We start with an antibody Fv of 225 residues, sitting against a protein-tyrosine-phosphatase from Planctomycetota. Its heavy and light chains meet around the target's N-terminal loop, and the heavy chain reaches across the neighboring surface. Every structure and binding outcome here is a computer model's prediction, not a measurement.

Here is the target: MAADAVCALFVCEGNRHRSPTAEKLYSATPGVAARSAGLSSLARVELTEELLAWADVVFVMEARLEKLVRRRFVLGEKRLICLKIPDDYQFMQPELITVLTERLVPHLGEPK

And here is the starting design: VH: EVTLKESGPALVKPTQTLTLTCTFSGFSFDIFLIVFGWIRQPPGKALEWLANIRNPYRKAYNPSLKNRLTISKDTSKNQVVLTMTNMDPVDTATYYCARLLRGSLAVWGQGTMVTVSS VL: DIQMTQSPSSLSASVGDRVTITCLASEDIRNYLAWYQQKPGKAPKLLIYAADNLESGVPSRFSGSGSGTDYTLTISSLQPEDFATYYCQQGATPYITFGGGTKVEIK

The predicted pose of the binder on its target:
């Protein structure tokens, strides 16, 4: 892994639409290692202590999910950022890609 | 654009501990994710990397010096601190802090000369 | 860790000359290679990042090339302000290493 690579973890409820779109958006981006998970017990990939330990920064889609992560896990100084993106989108929907890009570029730079 | 300035003692006696502070400003939105590093250069010699830090869980040290080095970052003070123990005259060098971006040291401080002698 | 072998250690050249400096990595560094210029008493200045990308504000006479373990910095037409020491650096791992430097002197 490059000297300044960022391990970015994206978290939504089910890990089916919002967080997998963010992961795919950054999957080919130099300097970013992207993964995603969900907080639901029925999530495609459930959020774990191991995923949180891997992450340099965690992006959660909603304030409710941020509160849930902070209650369920010991984060210490882990960086947690709320993107404020509602559960109104499908996987890879163009409008979702647009809002994700707008909210993530200040933190991760332009996706490739 | 982030700017960097090193500060610390100009003279240190052998066996003492050196503490260097890098103060940064002109910030990006996400200082927590910015990687800072320390590099030194003995007079007339090549550059030598010492340590990098992104956050408390993501640090790296030059393996030949790791027992002597500690790096920390305080984002509330806009500072990165390097501590190097058991200083020796061979450690006389200019010490730089720098910002790492895309695998490269994109922004450098002006450097601070540290002389180690009795 | 990854060792960087930079050659030559010094060279003499005239204004207008084409100058080539080489860096060899001990293992594949996947184009995570930077080039720096350093003048006496000054901090190094980034010239090239990711093997072949010119840093903003750097003159187009500077270029980088190479891949894998072999990398080259070229100055197409040396100018008076280019007499300096040049360093390569790999960033392919968390453990950064520099080449030994190349001093470019006036002939």
């Amino acid at each position: 892994m490059a000297a300044d690579a960022v391990c970015a973890l994206f978290v939504c409820e089910g890990n089916r639409h919002r967080s997998p779109t963010a992961e795919k958006l950054y999957s080919a981006t130099p300097g970013v290692a992207a993964r995603s998970a969900g907080l639901s017990s029925l999530a495609r990939v459930e959020l774990t202590e191991e995923l949180l330990a891997w992450a340099d920064v965690v992006f959660v889609m909603e304030a409710r999910l941020e509160k849930l992560v902070r209650r369920r896990f010991v984060l210490g100084e882990k960086r947690l950022i709320c993107l404020k993106i509602p559960d109104d989108y499908q996987f890879m929907q163009p409008e979702l890609i647009t809002v994700l890009t707008e909210r993530l570029v200040p933190h991760l730079g332009e996706p490739k | 654009e982030v700017t960097l300035k090193e500060s610390g003692p100009a003279l240190v006696k052998p066996t003492q501990t050196l503490t260097l502070t890098c103060t940064f400003s002109g910030f990006s939105f996400d200082i927590f994710l910015i990687v800072f590093g320390w590099i030194r250069q003995p007079p007339g010699k090549a550059l030598e990397w010492l340590a990098n830090i992104r956050n408390p869980y993501r640090k790296a040290y030059n393996p030949s010096l790791k027992n002597r080095l500690t790096i920390s970052k305080d984002t509330s003070k806009n500072q990165v601190v390097l501590t190097m123990t058991n200083m020796d005259p061979v450690d006389t060098a200019t010490y730089y802090c720098a910002r790492l971006l895309r695998g490269s040291l994109a922004v450098w401080g002006q450097g601070t000369m540290v002389t180690v002698s009795s | 860790d990854i060792q960087m072998t930079q050659s030559p250690s010094s060279l003499s050249a005239s204004v207008g000359d084409r100058v080539t400096i080489t860096c060899l990595a001990s293992e594949d560094i996947r184009n995570y290679l930077a080039w720096y210029q350093q003048k006496p008493g000054k901090a190094p200045k980034l010239l090239i990042y990711a093997a072949d990308n010119l840093e903003s504000g750097v003159p187009s006479r500077f270029s980088g090339s190479g891949s894998g373990t072999d990398y080259t910095l070229t100055i197409s037409s040396l100018q008076p302000e280019d007499f300096a020491t040049y360093y390569c650096q790999q960033g392919a791992t968390p453990y950064i290493t520099f080449g030994g430097g190349t001093k470019v002197e006036i002939k």

I mark the antibody's heavy and light chain residues with H: and L:, and residues without a prefix belong to the target. Numbering runs sequentially along each chain.

At the target's N-terminus, L:Tyr32 rests against Ala2, while Ala3 lies against L:Ile96 and H:Leu100 and shares a backbone hydrogen bond with L:Gly91. Asp4 touches H:Val35 and H:Leu100 and hydrogen-bonds to the CDR-H3 backbone at H:Arg102 and H:Gly103. In CDR-H2, H:Arg54 and H:Arg58 form salt bridges with Asp56, and H:Tyr57 meets Glu77. CDR-H1 covers Val57, Arg79 and His107. We compare each step with the baseline, meaning the best design so far.

Looking first at H:Arg58→Tyr, the predicted binding verdict is unfavorable. The arginine pairs with Asp56 and hydrogen-bonds to the backbone of Trp54. With tyrosine, the model cannot place the antibody reliably, so we have no new contacts to read. A neutral ring is presumably a poor replacement for a positive group facing a carboxylate. We keep the starting design.

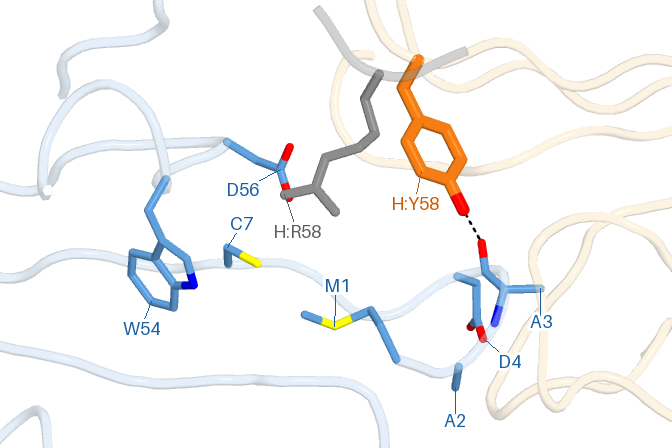
H:Arg58→Tyr, with the old side chain in gray, the new one in orange, and target residues including Trp54 and Asp56 in blue. The close-ups each come from a single predicted structure, whose polar contacts are dashed; the text goes by what most predictions agree on, which may be fewer bonds.

Computed binding affinity following H:Asp30→Glu turns out about the same. In CDR-H1, the aspartate forms a salt bridge with Arg79 and a hydrogen bond with His107. The longer glutamate keeps the salt bridge but drops the hydrogen bond, and H:Leu33 also loses touch with His107. Either acid seems to serve, and the baseline stays.

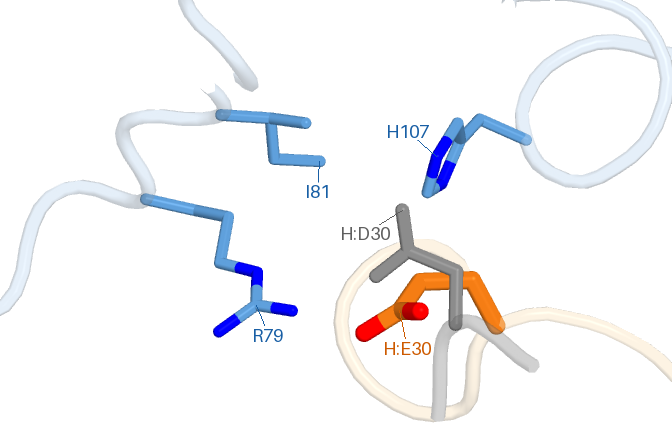
H:Asp30→Glu beside the target's Arg79, Ile81 and His107.

The modelled outcome of H:Pro56→Val is a more stable complex. Proline at this CDR-H2 position only grazes Glu77, whereas valine settles against it. The branched side chain may fit better along the glutamate's carbons, and removing the proline ring may also let the loop adjust. Valine joins the baseline.

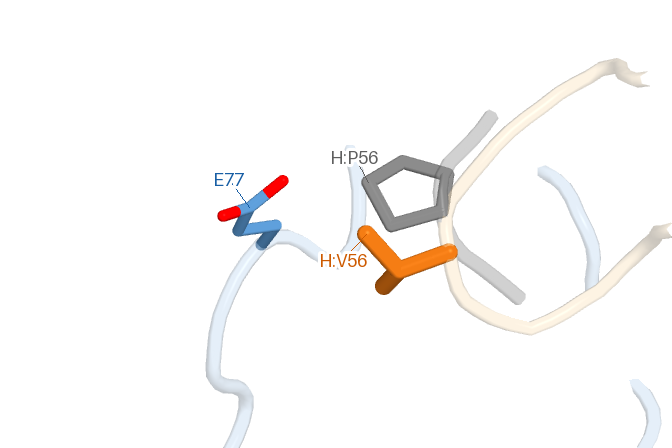
H:Pro56→Val next to the target's Glu77.

What L:Tyr32→Ile does to predicted binding is strengthen it. The CDR-L1 tyrosine rests against Ala2, and isoleucine hardly reaches that residue, so the contacts don't explain the gain. Perhaps a smaller side chain accommodates the target's N-terminus more easily. We carry isoleucine forward.

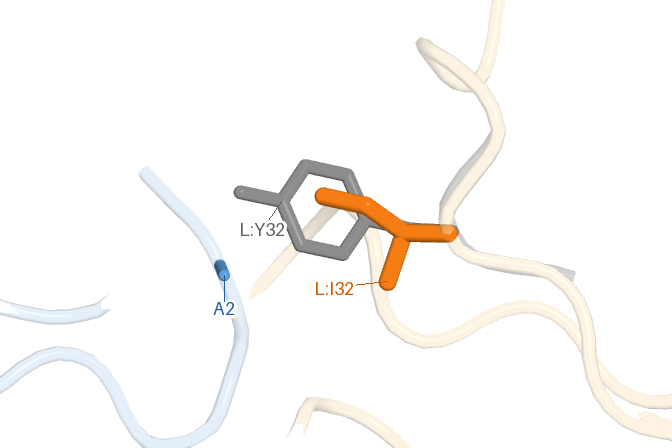
L:Tyr32→Ile next to the target's Ala2.

For H:Asp30→Asn + H:Tyr57→Arg + L:Thr93→Asn, the computed verdict is unfavorable. H:Asn30 gives up the salt bridge to Arg79 and the hydrogen bond to His107. H:Tyr57 lies against Glu77 and Lys78 and bonds to the Glu77 backbone, whereas arginine just brings a positive charge near Lys78. L:93 only brushes the N-terminus either way. Nearby, H:Val56 loses Glu77, and H:Arg58 trades the backbone of Trp54 for that of Ala5. Lost attraction and added repulsion are both plausible causes, but we cannot separate them, and we keep none of these substitutions.

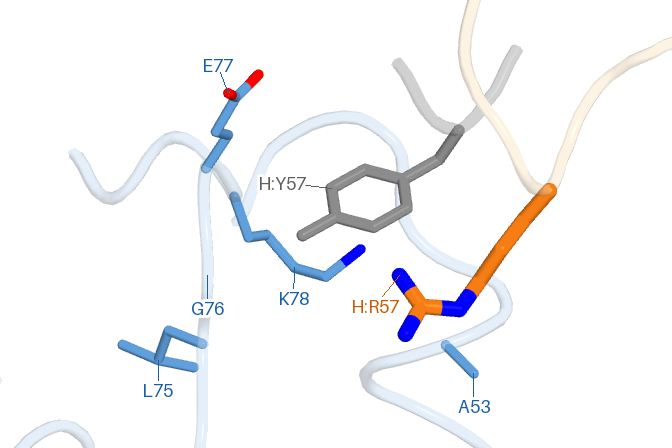
H:Tyr57→Arg with the target's Ala53 and the loop from Leu75 to Lys78.

Predicted affinity following H:Gly103→His turns out far lower. This CDR-H3 glycine offers its backbone to Asp4, and with histidine no trustworthy arrangement of the complex emerges. Such a close approach probably leaves little room for a side chain, or needs a backbone shape that glycine adopts easily. Glycine stays.

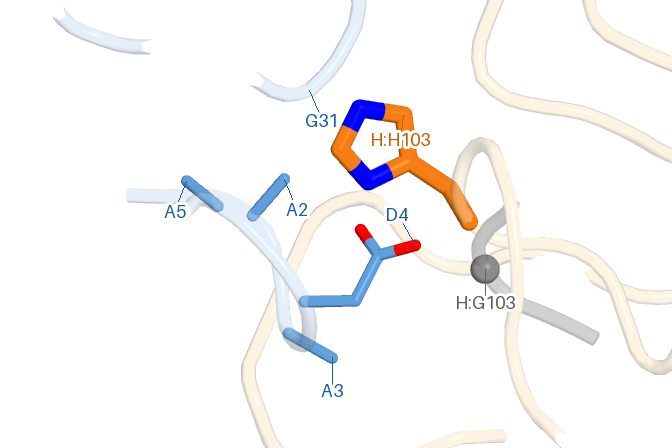
H:Gly103→His among the target's Ala2, Ala3, Asp4, Ala5 and Gly31.

The outcome of H:Leu101→Lys + L:Ala92→Phe is a large predicted stabilization. At H:101, both side chains barely reach Asp4. In CDR-L3, alanine brushes Met1 and Ala2, while phenylalanine brushes Met1 and Ala3. Around them, L:Pro94 comes to rest on Ala3, while H:Val35 loses Asp4, H:Leu100 loses Ala3 and H:Tyr57 loses Lys78. The N-terminus may be seated differently, but these contacts don't account for so large a gain or tell us which substitution supplies it. Both enter the baseline.

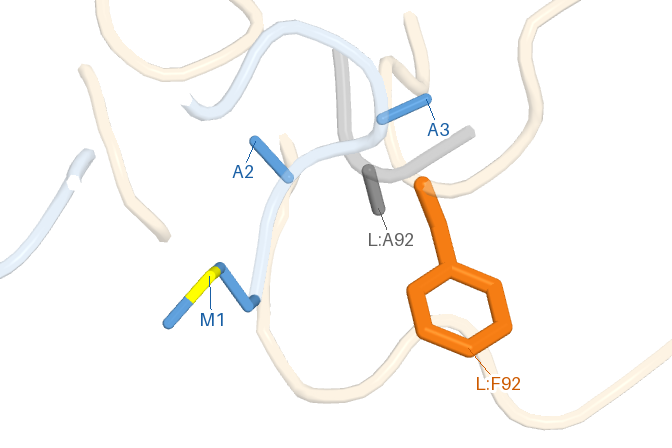
L:Ala92→Phe beside the target's Met1, Ala2 and Ala3.

What H:Tyr57→Arg + L:Phe92→Ala does to modelled binding is weaken it greatly. The arginine leaves Glu77, leans on Ala53 and hydrogen-bonds to the backbones of Ala53 and Ala55, with its charge close to Lys78. H:Val56 loses Glu77, H:Arg58 loses Trp54 and H:Leu33 loses Val6. With alanine back at L:92, the earlier packing around Ala3 and Asp4 returns. So new contacts need not make a better design. Either substitution could be costly, and we take neither.

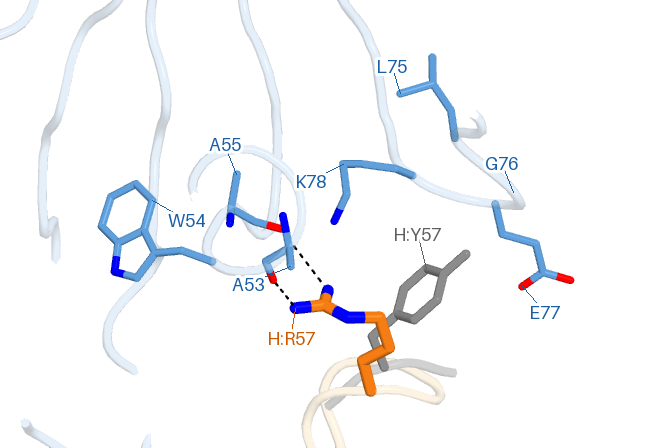
H:Tyr57→Arg with target residues including Ala53, Ala55, Glu77 and Lys78.

Looking at H:Gly103→Arg + L:Gly91→Phe, the predicted verdict is strongly unfavorable. These glycines hold Asp4 and Ala3, respectively, through backbone hydrogen bonds, and without them the model finds no dependable placement. You might expect arginine to suit a nearby aspartate, but bulk at either site could obstruct the backbone's approach. We cannot judge L:91 alone from this, and the baseline stands.

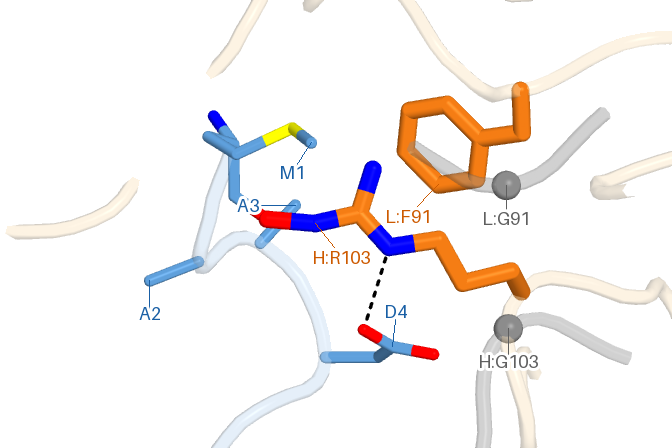
H:Gly103→Arg + L:Gly91→Phe around the target's Met1 through Asp4.

Computed affinity following H:Tyr57→Arg + H:Leu100→Phe comes out much lower. Phenylalanine lies against Asp4 just as leucine does, but arginine abandons Glu77 without finding a steady partner, and H:Leu33 loses Val6. Every combination containing H:Arg57 fares worse, which suggests that tyrosine suits the loop around Lys78 better, although we have not seen that substitution alone. We discard the pair.

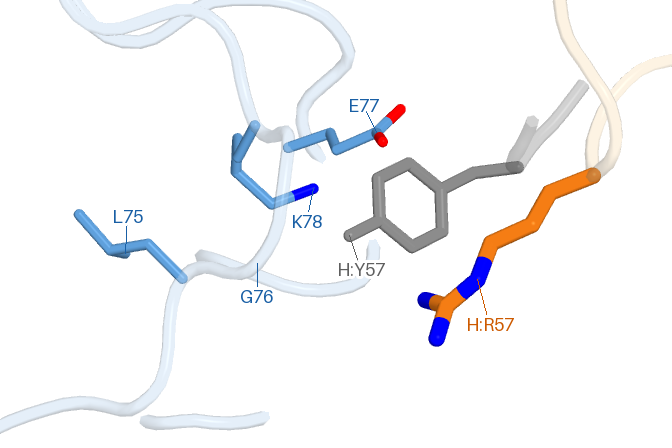
H:Tyr57→Arg beside the target's Leu75, Gly76, Glu77 and Lys78.

H:Arg58→Ile is predicted to destabilize the complex severely. Arginine lies along Asp56, pairs with its charge and bonds to the Trp54 backbone. Isoleucine's side chain offers neither charge nor hydrogen bonds, and the modelled placement becomes uncertain. With both an aromatic and an aliphatic replacement faring worse, I infer that this site prefers a long, positive hydrogen-bond donor. Arginine stays.

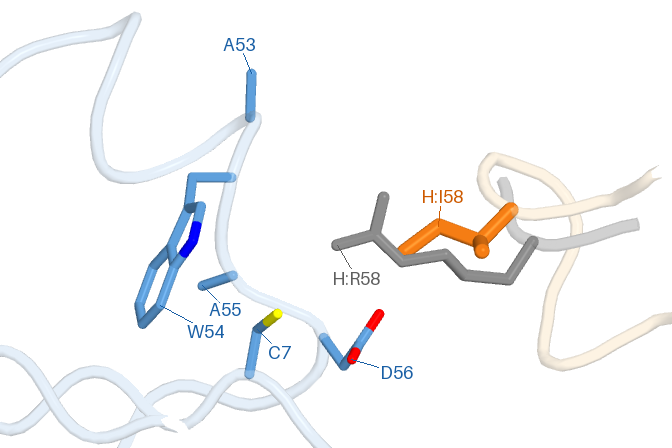
H:Arg58→Ile near the target's Cys7 and Ala53 through Asp56.

What H:Arg102→Asp does to computed binding is strengthen it. Both residues hydrogen-bond to Asp4 through the backbone, so that contact survives the charge reversal, while H:Leu33 slips off Val6. Simple electrostatics would argue against putting an acid near Asp4, and the contacts leave the improvement unexplained. Aspartate goes into the baseline.

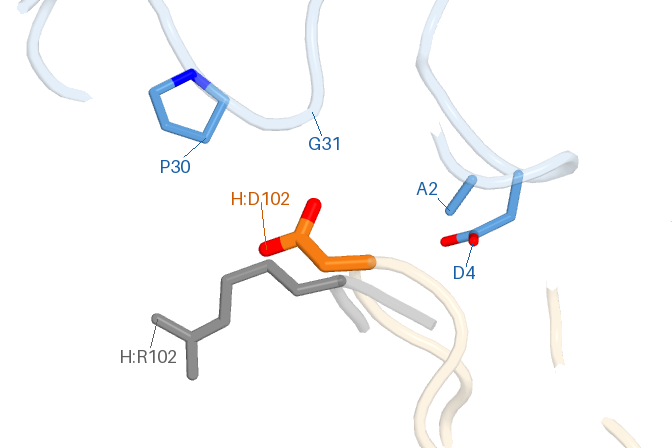
H:Arg102→Asp with the target's Ala2, Asp4, Pro30 and Gly31.

For H:Gly103→Asp, the modelled verdict is strongly unfavorable. Glycine's backbone bonds to Asp4, but with aspartate the antibody has no reliable position. Charge repulsion may contribute, yet histidine also fares far worse here, so crowding or backbone shape is the likelier common cause. We keep glycine.

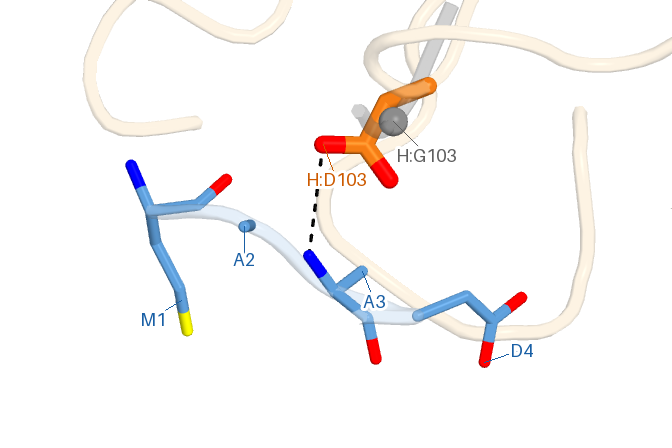
H:Gly103→Asp beside the target's Met1 through Asp4.

Predicted affinity following H:Phe29→Pro + H:Asp30→Asn + H:Phe32→Tyr turns out higher. In CDR-H1, proline sits against Pro106, which H:Phe29 only skims. Asparagine gives up the Arg79 salt bridge and a backbone hydrogen bond with Pro106, but stays against His107 and bonds to its backbone. Tyrosine keeps the ring's contact with Arg79, extends to Val57 and Ile81, and hydrogen-bonds to His107. H:Leu33 also regains Val6. A closer fit across the loop seems to outweigh the lost charge pair, and we adopt the substitutions together.

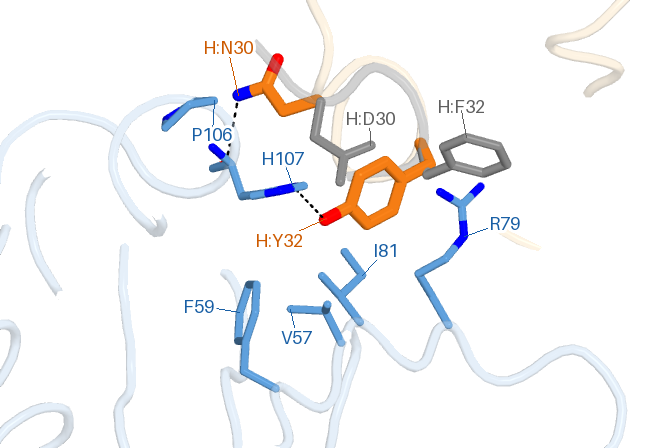
H:Asp30→Asn + H:Phe32→Tyr with target residues including Val57, Arg79, Ile81 and His107.

The computed outcome of L:Phe92→Met is a less stable complex. Both side chains only graze Met1 and Ala3. L:Pro94 loses Ala3, while H:Leu100 regains it, H:Val35 regains Asp4, and H:Tyr57 bonds to the Leu75 backbone. The rigid ring may help shape CDR-L3, though the contacts give no clear explanation. Phenylalanine stays.

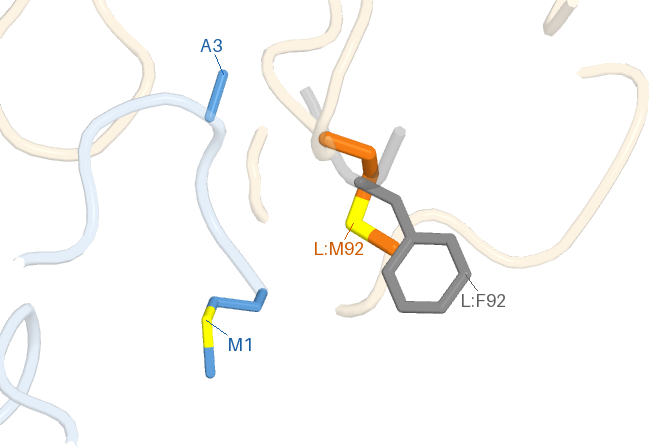
L:Phe92→Met next to the target's Met1 and Ala3.

What H:Tyr32→Phe does to predicted binding is weaken it. The ring still lies against Val57, Arg79 and Ile81, but the hydrogen bond to His107 disappears. Since only the hydroxyl is removed, that bond very likely matters. We retain tyrosine.

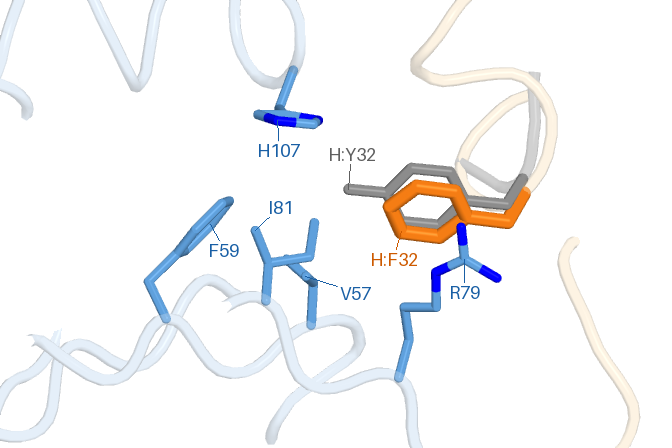
H:Tyr32→Phe among the target's Val57, Phe59, Arg79, Ile81 and His107.

Our best design therefore carries H:Phe29→Pro + H:Asp30→Asn + H:Phe32→Tyr + H:Pro56→Val + H:Leu101→Lys + H:Arg102→Asp + L:Tyr32→Ile + L:Ala92→Phe. It is predicted to bind far better than the start, with a confidently modelled interface.

Here is its sequence: VH: EVTLKESGPALVKPTQTLTLTCTFSGFSPNIYLIVFGWIRQPPGKALEWLANIRNVYRKAYNPSLKNRLTISKDTSKNQVVLTMTNMDPVDTATYYCARLKDGSLAVWGQGTMVTVSS VL: DIQMTQSPSSLSASVGDRVTITCLASEDIRNILAWYQQKPGKAPKLLIYAADNLESGVPSRFSGSGSGTDYTLTISSLQPEDFATYYCQQGFTPYITFGGGTKVEIK

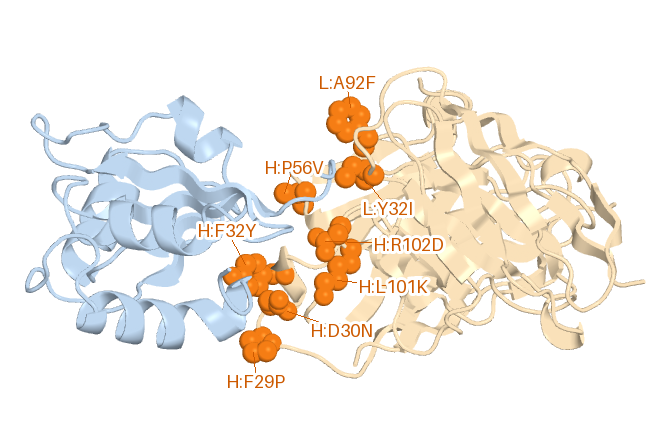
The final complex, with the target in pale blue, the antibody in pale orange, and side chains that differ from the start as orange spheres.

So what does this target want? At its N-terminus, the predictions favor close backbone contact, with glycine at H:103 against Asp4 and, less certainly, at L:91 against Ala3. Nearby they prefer isoleucine at L:32, phenylalanine at L:92 and aspartate at H:102, for reasons the contacts leave open. At Asp56 they favor positive charge, supplied by H:Arg58 alongside the untested H:Arg54. Against Glu77 they favor valine at H:56 and apparently tyrosine at H:57. In CDR-H1, they favor an aromatic ring at H:32 whose hydroxyl reaches His107, accompanied by H:Pro29, H:Asn30 and H:Leu33. They argue against adding a side chain at H:103, putting a neutral, hydrophobic residue at H:58 and, probably, bringing positive charge toward Lys78 from H:57.